# Antibody Fv variants against a DUF1653 domain-containing protein

The starting design is an antibody Fv modelled against a DUF1653 domain-containing protein from the TACK group, where it sits mainly over an exposed loop.

Target sequence: MTEDKFKNEKIKLTPETGFNLVGMDYFAEPGNQLYLVEHFEMYQDALNAKKDRKNPDEYFVLYKGTGEEFFCR

Starting design: VH: QVQLQQPGAELVKPGASVKLSCKASGYTFSFSLIHWVKQRPGRGLEWIGRISTFFGAAKYNEKFKSKATLTVDKPSSTAYMQLSSLTSEDSAVYYCARQDLQSPPGELYWGQGTTLTVSS VL: QAVVTQESALTTSPGETVTLTCRSSTGAVATSHVVNWVQEKPDHLFTGLIGGGNSRMPGVPARFSGSLIGDKAALTITGAQTEDEAIYFCALSSNDGMVFGGGTKLTVL

Computed backbone of the complex, before any changes:
Amino acid sequence: MTEDKFKNEKIKLTPETGFNLVGMDYFAEPGNQLYLVEHFEMYQDALNAKKDRKNPDEYFVLYKGTGEEFFCR
Amino acid sequence: QVQLQQPGAELVKPGASVKLSCKASGYTFSFSLIHWVKQRPGRGLEWIGRISTFFGAAKYNEKFKSKATLTVDKPSSTAYMQLSSLTSEDSAVYYCARQDLQSPPGELYWGQGTTLTVSS
Amino acid sequence: QAVVTQESALTTSPGETVTLTCRSSTGAVATSHVVNWVQEKPDHLFTGLIGGGNSRMPGVPARFSGSLIGDKAALTITGAQTEDEAIYFCALSSNDGMVFGGGTKLTVL
Repeated sequence: MTEDKFKNEKIKLTPETGFNLVGMDYFAEPGNQLYLVEHFEMYQDALNAKKDRKNPDEYFVLYKGTGEEFFCR
Repeated sequence: QVQLQQPGAELVKPGASVKLSCKASGYTFSFSLIHWVKQRPGRGLEWIGRISTFFGAAKYNEKFKSKATLTVDKPSSTAYMQLSSLTSEDSAVYYCARQDLQSPPGELYWGQGTTLTVSS
Repeated sequence: QAVVTQESALTTSPGETVTLTCRSSTGAVATSHVVNWVQEKPDHLFTGLIGGGNSRMPGVPARFSGSLIGDKAALTITGAQTEDEAIYFCALSSNDGMVFGGGTKLTVL
């Protein structure tokens, strides 16, 4: 169940407080595709860091309560 | 089983737009990359871009950013590439290729290609 | 951006072993890219041969093998057959995108 591996990655990278900017590596093995870029206390700082990336659409802001709809965006 | 189906040919006029389709069948569409590739005689193969079927996020070769728009329709398991402001330089064979993100990276499955002819 | 170089043409005979190579202008192929080998036969028939980790795609004959030789990728056909006459492309892929070589026309006489 490779979808379960991806959901587990998301859970591991969702912080209890604040905001994590995470990246997606489409060429990593399943189960190791999401990676932490940086933790932020403020949402706007995470969002600005995402926008400064070369390919912003490959980066996501995770926080407690992030649903699957956020990733489908 | 056939994995990716593309129309064989499209004939369009200069200045128009066209939307090329790539329909997946027989397998789960929802966690893949769909790559689009252009082939012209003597020009080799050019990567146009890719789209994630899960995130809906696209990445483009800089050369094609103003020409191509990639979308997916999850209910129909179909990826689309729209090409705008068509000229004779856009006449080519266009392939889609699927990379299943649930498999080891680098396994690509190719569509049969659509021959696009831009002619008055 | 990287330029991927392949031999433009090679000629071999049935039963012989032939090796096609794939080189990147930016250095060692395997350190930052997934390498794919693709066969094109007449009328634009594309078939994936070799995927990541030099693994053969399902249904590809065992005479096709991928490898790394120094800083290059290689496709070896051990015991070439007349049906192997085709154009062979390598592709280097990463999150940044995909870059194709110019293709090698293999003639089997």

Numbering is sequential along each chain. Binder residues are labelled VH or VL, and all others belong to the target.

Target Y26 lies among VH L33, R50, S52, F55 and L101, while target F27 meets VH Q99, VH P105, VL V34 and VL S93. VH Q99 and VL N95 hydrogen-bond to the backbone of this stretch. Nearby, VH F31, F54 and F55 cover a hydrophobic patch formed by target F6, M24, F60 and F71, and VH R50 makes a salt bridge with target E58. All structures and shifts in binding are computed predictions for each variant, and none is measured.

Round 1. VH F54M with VL S94V is predicted to bind worse than the starting design. VH F54 rests against target F6 and F71, whereas VL S94 only grazes target F27. Losing the aromatic ring may weaken packing, but the variant has no reliable placement, so neither change can be singled out.

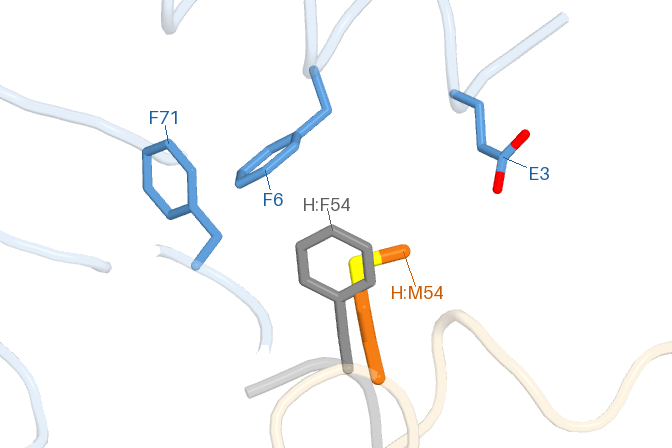
VH F54M laid onto the earlier pose near target E3, F6 and F71, with the old side chain gray, the new one orange and target residues blue. Dashes in these pictures mark polar contacts in a single prediction; the text goes by what most predictions agree on, which may be fewer bonds.

Round 2. With VH F31K, S52I and A58K, predicted affinity is lower. VH F31 originally contacts target F6, VH S52 adjoins target Y26, and VH A58 has no consistent partner. A charge beside the hydrophobic patch or crowding at target Y26 could be responsible, though the new complex is too uncertain to tell.

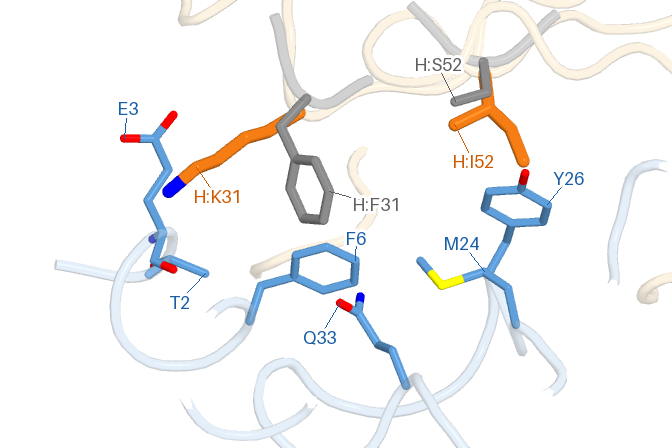
VH F31K and S52I laid onto the earlier pose, with target F6, M24 and Y26.

Round 3. The calculation disfavors VH F31M, L33Y, R50N and A58E together. These alter side chains facing target F6 and Y26, and neutral asparagine cannot reproduce the salt bridge from VH R50 to target E58. That is a plausible cost, but no dependable pose emerges to support it.

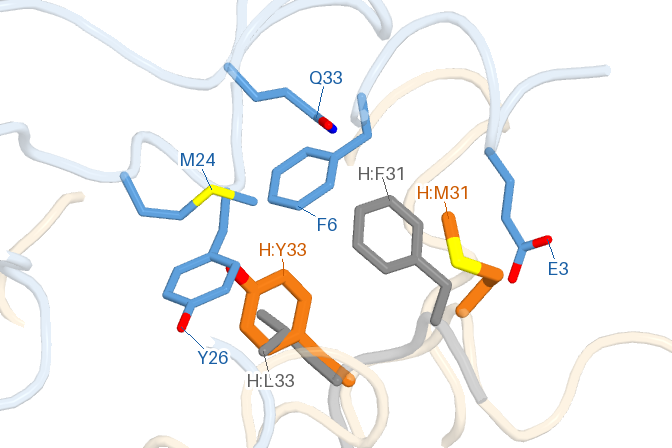
VH L33Y and F31M superimposed on the earlier pose, beside target F6, M24 and Y26.

Round 4. Computed binding goes down with VH L33Y, R50K and P105H. The first two positions flank target Y26, and VH P105 lies against target F27 and E29. Lysine keeps the positive charge but lacks arginine's flat guanidinium group, which may suit an aromatic neighbor. The new contacts cannot be assigned reliably.

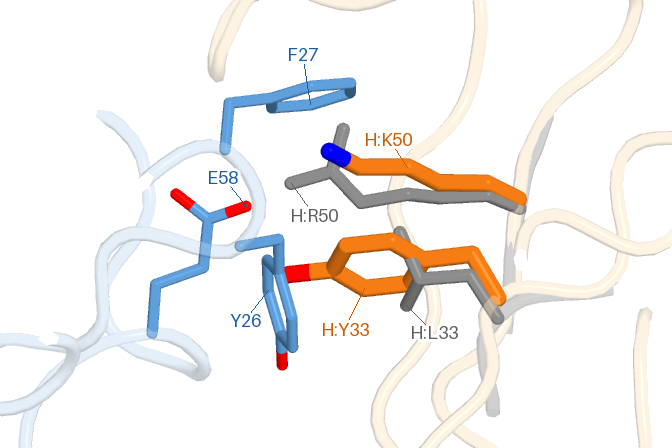
VH L33Y and R50K on the earlier pose, with target Y26, F27 and E58.

Round 5. A variant carrying VH R50Q, S52V and L101W plus VL S93E is predicted to bind worse. The original VH residues all touch target Y26, and VL S93 touches target F27. The variant's position is unresolved, so crowding around these rings and loss of the charge facing target E58 remain only possible explanations.

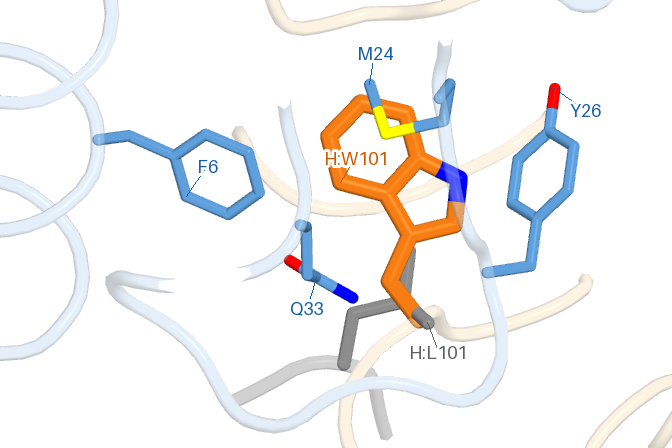
VH L101W with target F6, M24, Y26 and Q33.

Round 6. With VH P104Y, VH G106K and VL V34H, predicted affinity is higher, and this becomes the running best. Where proline only brushes target E29, VH Y104 lies against target A28 and E29. VH K106 reaches target F27 and hydrogen-bonds to the backbone of target A28, whereas glycine has no steady contact. VL H34 keeps the contact with target F27, and VH P105 loses it. Fuller coverage of the target loop probably helps, although no change is isolated.

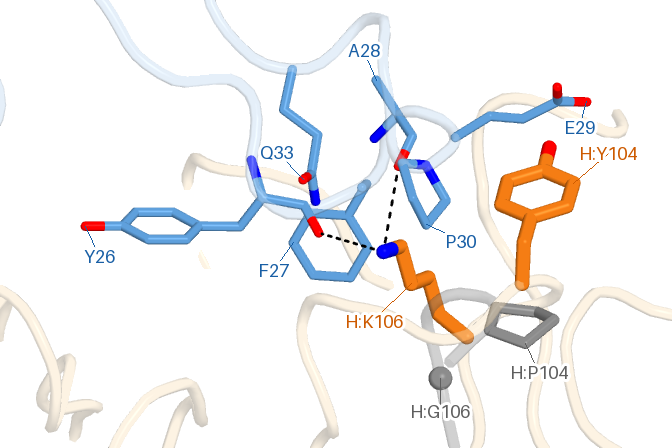
VH P104Y and G106K along target F27, A28, E29 and P30.

Round 7. VH L33S, R50K and A57P with VL S94L are predicted to bind far worse than the running best. The replaced VH residues contact target Y26, E58 and D57. Serine offers less packing surface than leucine, and proline could distort CDR-H2, but there is no trustworthy pose against which to check either idea.

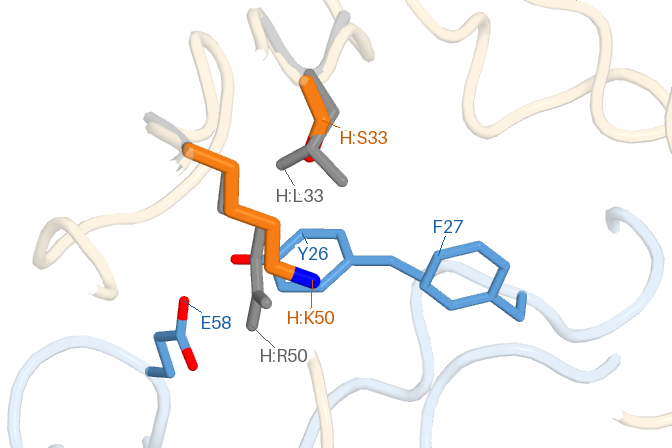
VH R50K and L33S laid onto the earlier pose near target Y26, F27 and E58.

Round 8. The combination of VH L33Q, F55W and Y104V with VL S94D is disfavored by the calculation. VH Q33 still meets target Y26. VH W55 gains packing and a hydrogen bond with target Y26 but leaves target F6, and VH V104 contacts target P30 in place of A28. Elsewhere, VH F54 loses target F6, VL S93 loses target F27, and VH Q99 loses its bond to the target Y26 backbone. These losses appear to outweigh the gains.

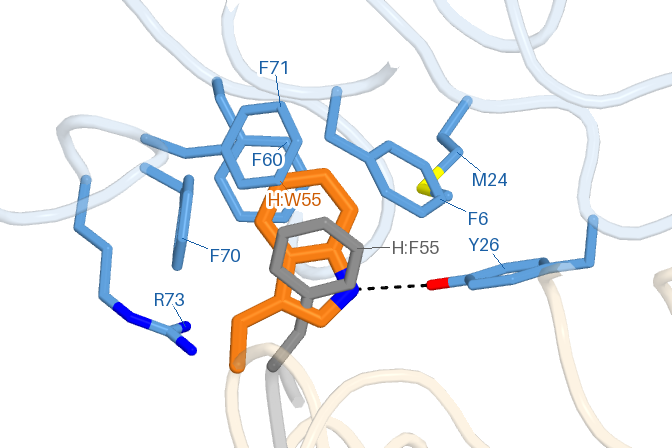
VH F55W among target F6, M24, Y26, F60 and F71.

Round 9. Predicted affinity is lower for VH Q102E, Y104G and K106P with VL S94N. VH E102 adds a backbone hydrogen bond to target T2 but brings negative charge close to target E3. VH G104 gives up the tyrosine's packing, and VH P106 retains target F27 without the bond to target A28. VL N94 stays peripheral. Repulsion and reduced loop coverage are both plausible costs.

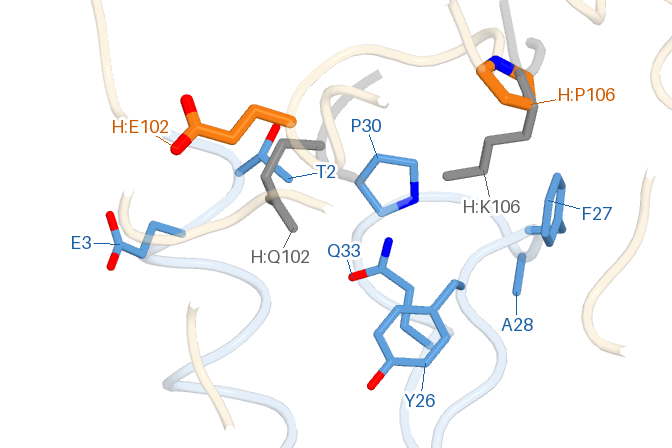
VH Q102E and K106P with target T2, E3, F27 and A28.

Round 10. VH L33S and S103A bring computed binding down. Leucine at VH 33 sits against target Y26, which serine scarcely reaches. VH 103 only skims target P30 before and after, so lost packing on the tyrosine is the likelier cause.

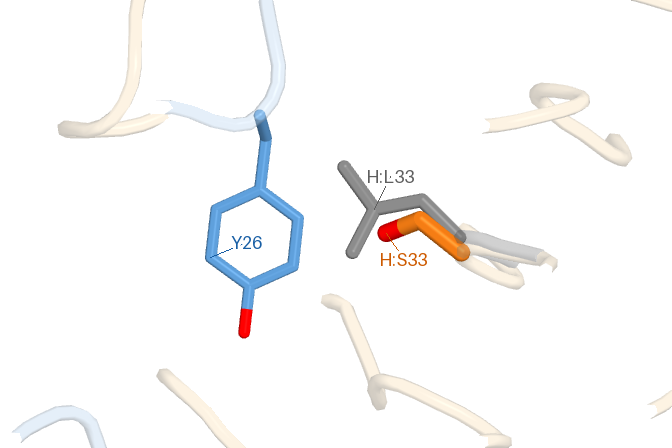
VH L33S beside target Y26.

Round 11. With VH L33H, R50I and S52N, the Fv is predicted to bind worse. VH H33 and I50 both touch target Y26, and the histidine hydrogen-bonds to target Q33, but the salt bridge to target E58 disappears. VH 52 moves from target Y26 to M24. The whole pose shifts, bringing new contacts such as VH H35 with target F27, while VH Q99 loses its hold on target Y26 and F27. The new arrangement seems not to compensate.

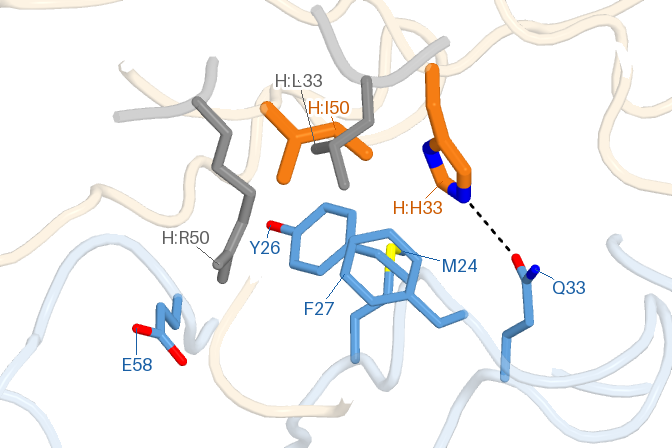
VH R50I and L33H with target Y26, Q33 and E58.

Round 12. VH F54I with VL S94N is favored by the calculation, and both changes join the running best. VH I54 contacts target M24, whereas the phenylalanine contacts target F6. VL N94 still only grazes target F27, but neighboring VL N95 gains packing against target D25. The branched side chain may fit the patch better, or CDR-L3 may settle more closely; the paired changes leave this open.

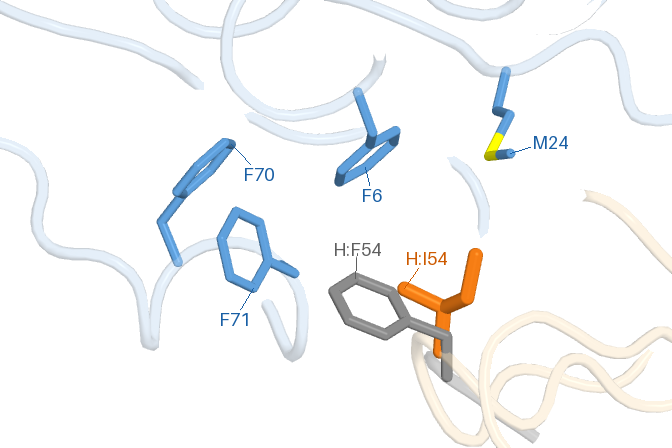
VH F54I near target F6, M24, F70 and F71.

Round 13. Computed binding goes down sharply with VL N94L and N95Y. VL N95 hydrogen-bonds to the backbone of target M24 and Y26 and rests on target D25. Tyrosine keeps none of this and merely brushes target E58, while VL L94 has no stable contact. VH R50 and Q99 also lose interactions with target Y26. This suggests that the small amide at VL 95 helps position the loop for the rest of the site.

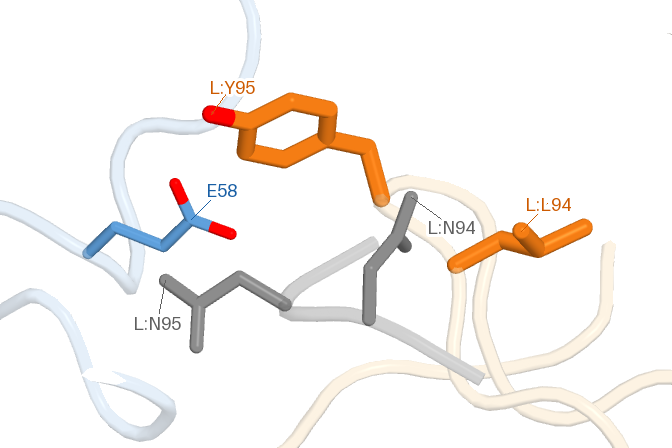
VL N95Y and N94L near target E58, with the old binder laid onto the new pose.

Round 14. VH S52A, Q102S, S103T and K106P together are predicted to bind better and are carried forward. VH A52 and S102 keep their contacts with target Y26 and T2, respectively, and VH T103 remains marginal. VH P106 stays against target F27 but gives up lysine's hydrogen bonds to the target backbone. VH F31 exchanges target E3 for T2, and VH I54 leaves target M24. These contacts do not readily explain the gain.

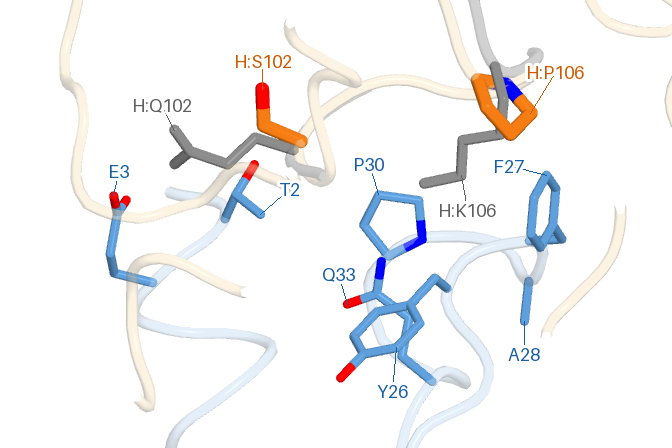
VH K106P and Q102S with target T2, Y26, F27 and A28.

Round 15. Predicted affinity is far lower with VH I54L, F55Y, Q99R and Y104I. In the running best, VH I54 and F55 occupy the hydrophobic patch, VH Q99 bonds to the target Y26 backbone, and VH Y104 covers target A28 and E29. A hydroxyl in the patch or a long, charged side chain at the loop could be disruptive, but the variant cannot be placed with confidence.

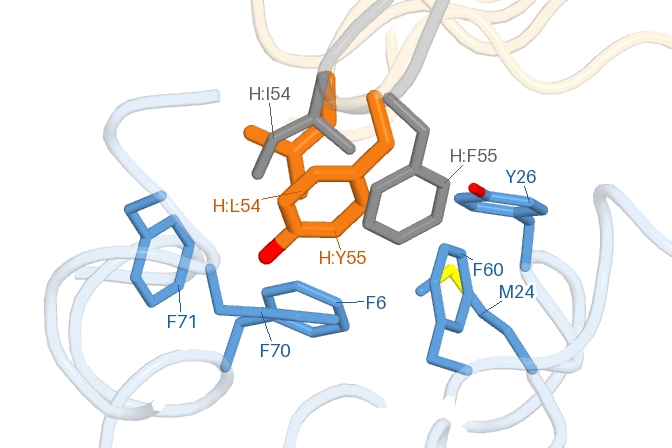
VH F55Y and I54L with target F6, M24, F60, F70 and F71.

The best design overall comes from round 14 and accumulates the changes of rounds 6, 12 and 14. Relative to the start, it carries VH S52A, F54I, Q102S, S103T, P104Y and G106P, with VL V34H and S94N. It is predicted to bind far better than the starting design, with moderate confidence in the modelled interface.

Final design: VH: QVQLQQPGAELVKPGASVKLSCKASGYTFSFSLIHWVKQRPGRGLEWIGRIATIFGAAKYNEKFKSKATLTVDKPSSTAYMQLSSLTSEDSAVYYCARQDLSTYPPELYWGQGTTLTVSS VL: QAVVTQESALTTSPGETVTLTCRSSTGAVATSHHVNWVQEKPDHLFTGLIGGGNSRMPGVPARFSGSLIGDKAALTITGAQTEDEAIYFCALSNNDGMVFGGGTKLTVL

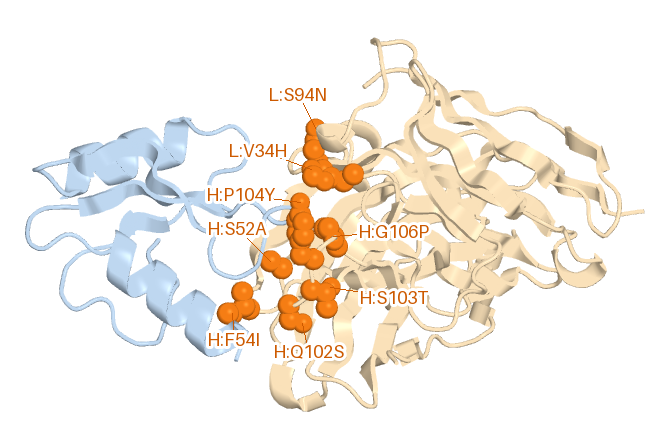
The whole final complex, with the target pale blue, the binder pale orange and side chains that differ from the start as orange spheres.

The predictions favor a binder that encloses target Y26 and F27 and hydrogen-bonds to the adjoining backbone. Around target Y26, this means leucines at VH 33 and 101, a small residue at VH 52, and arginine at VH 50, which also pairs with target E58. The amides of VH Q99 and VL N95 hold the backbone, while VH P106, VL H34 and VL S93 border target F27. Tyrosine at VH 104 extends coverage to target A28 and E29. On the hydrophobic patch, the favored set is VH F31, I54 and F55.

The calculation disfavors every variant that replaces VH L33, R50, F55, Q99 or Y104, or VL N95, although each also carries other changes. The predictions therefore argue against shrinking VH 33 or 104, removing the salt bridge, or putting bulky residues in place of the backbone-binding amides. More tentatively, they argue against polar groups in the hydrophobic patch and an acidic side chain beside target E3.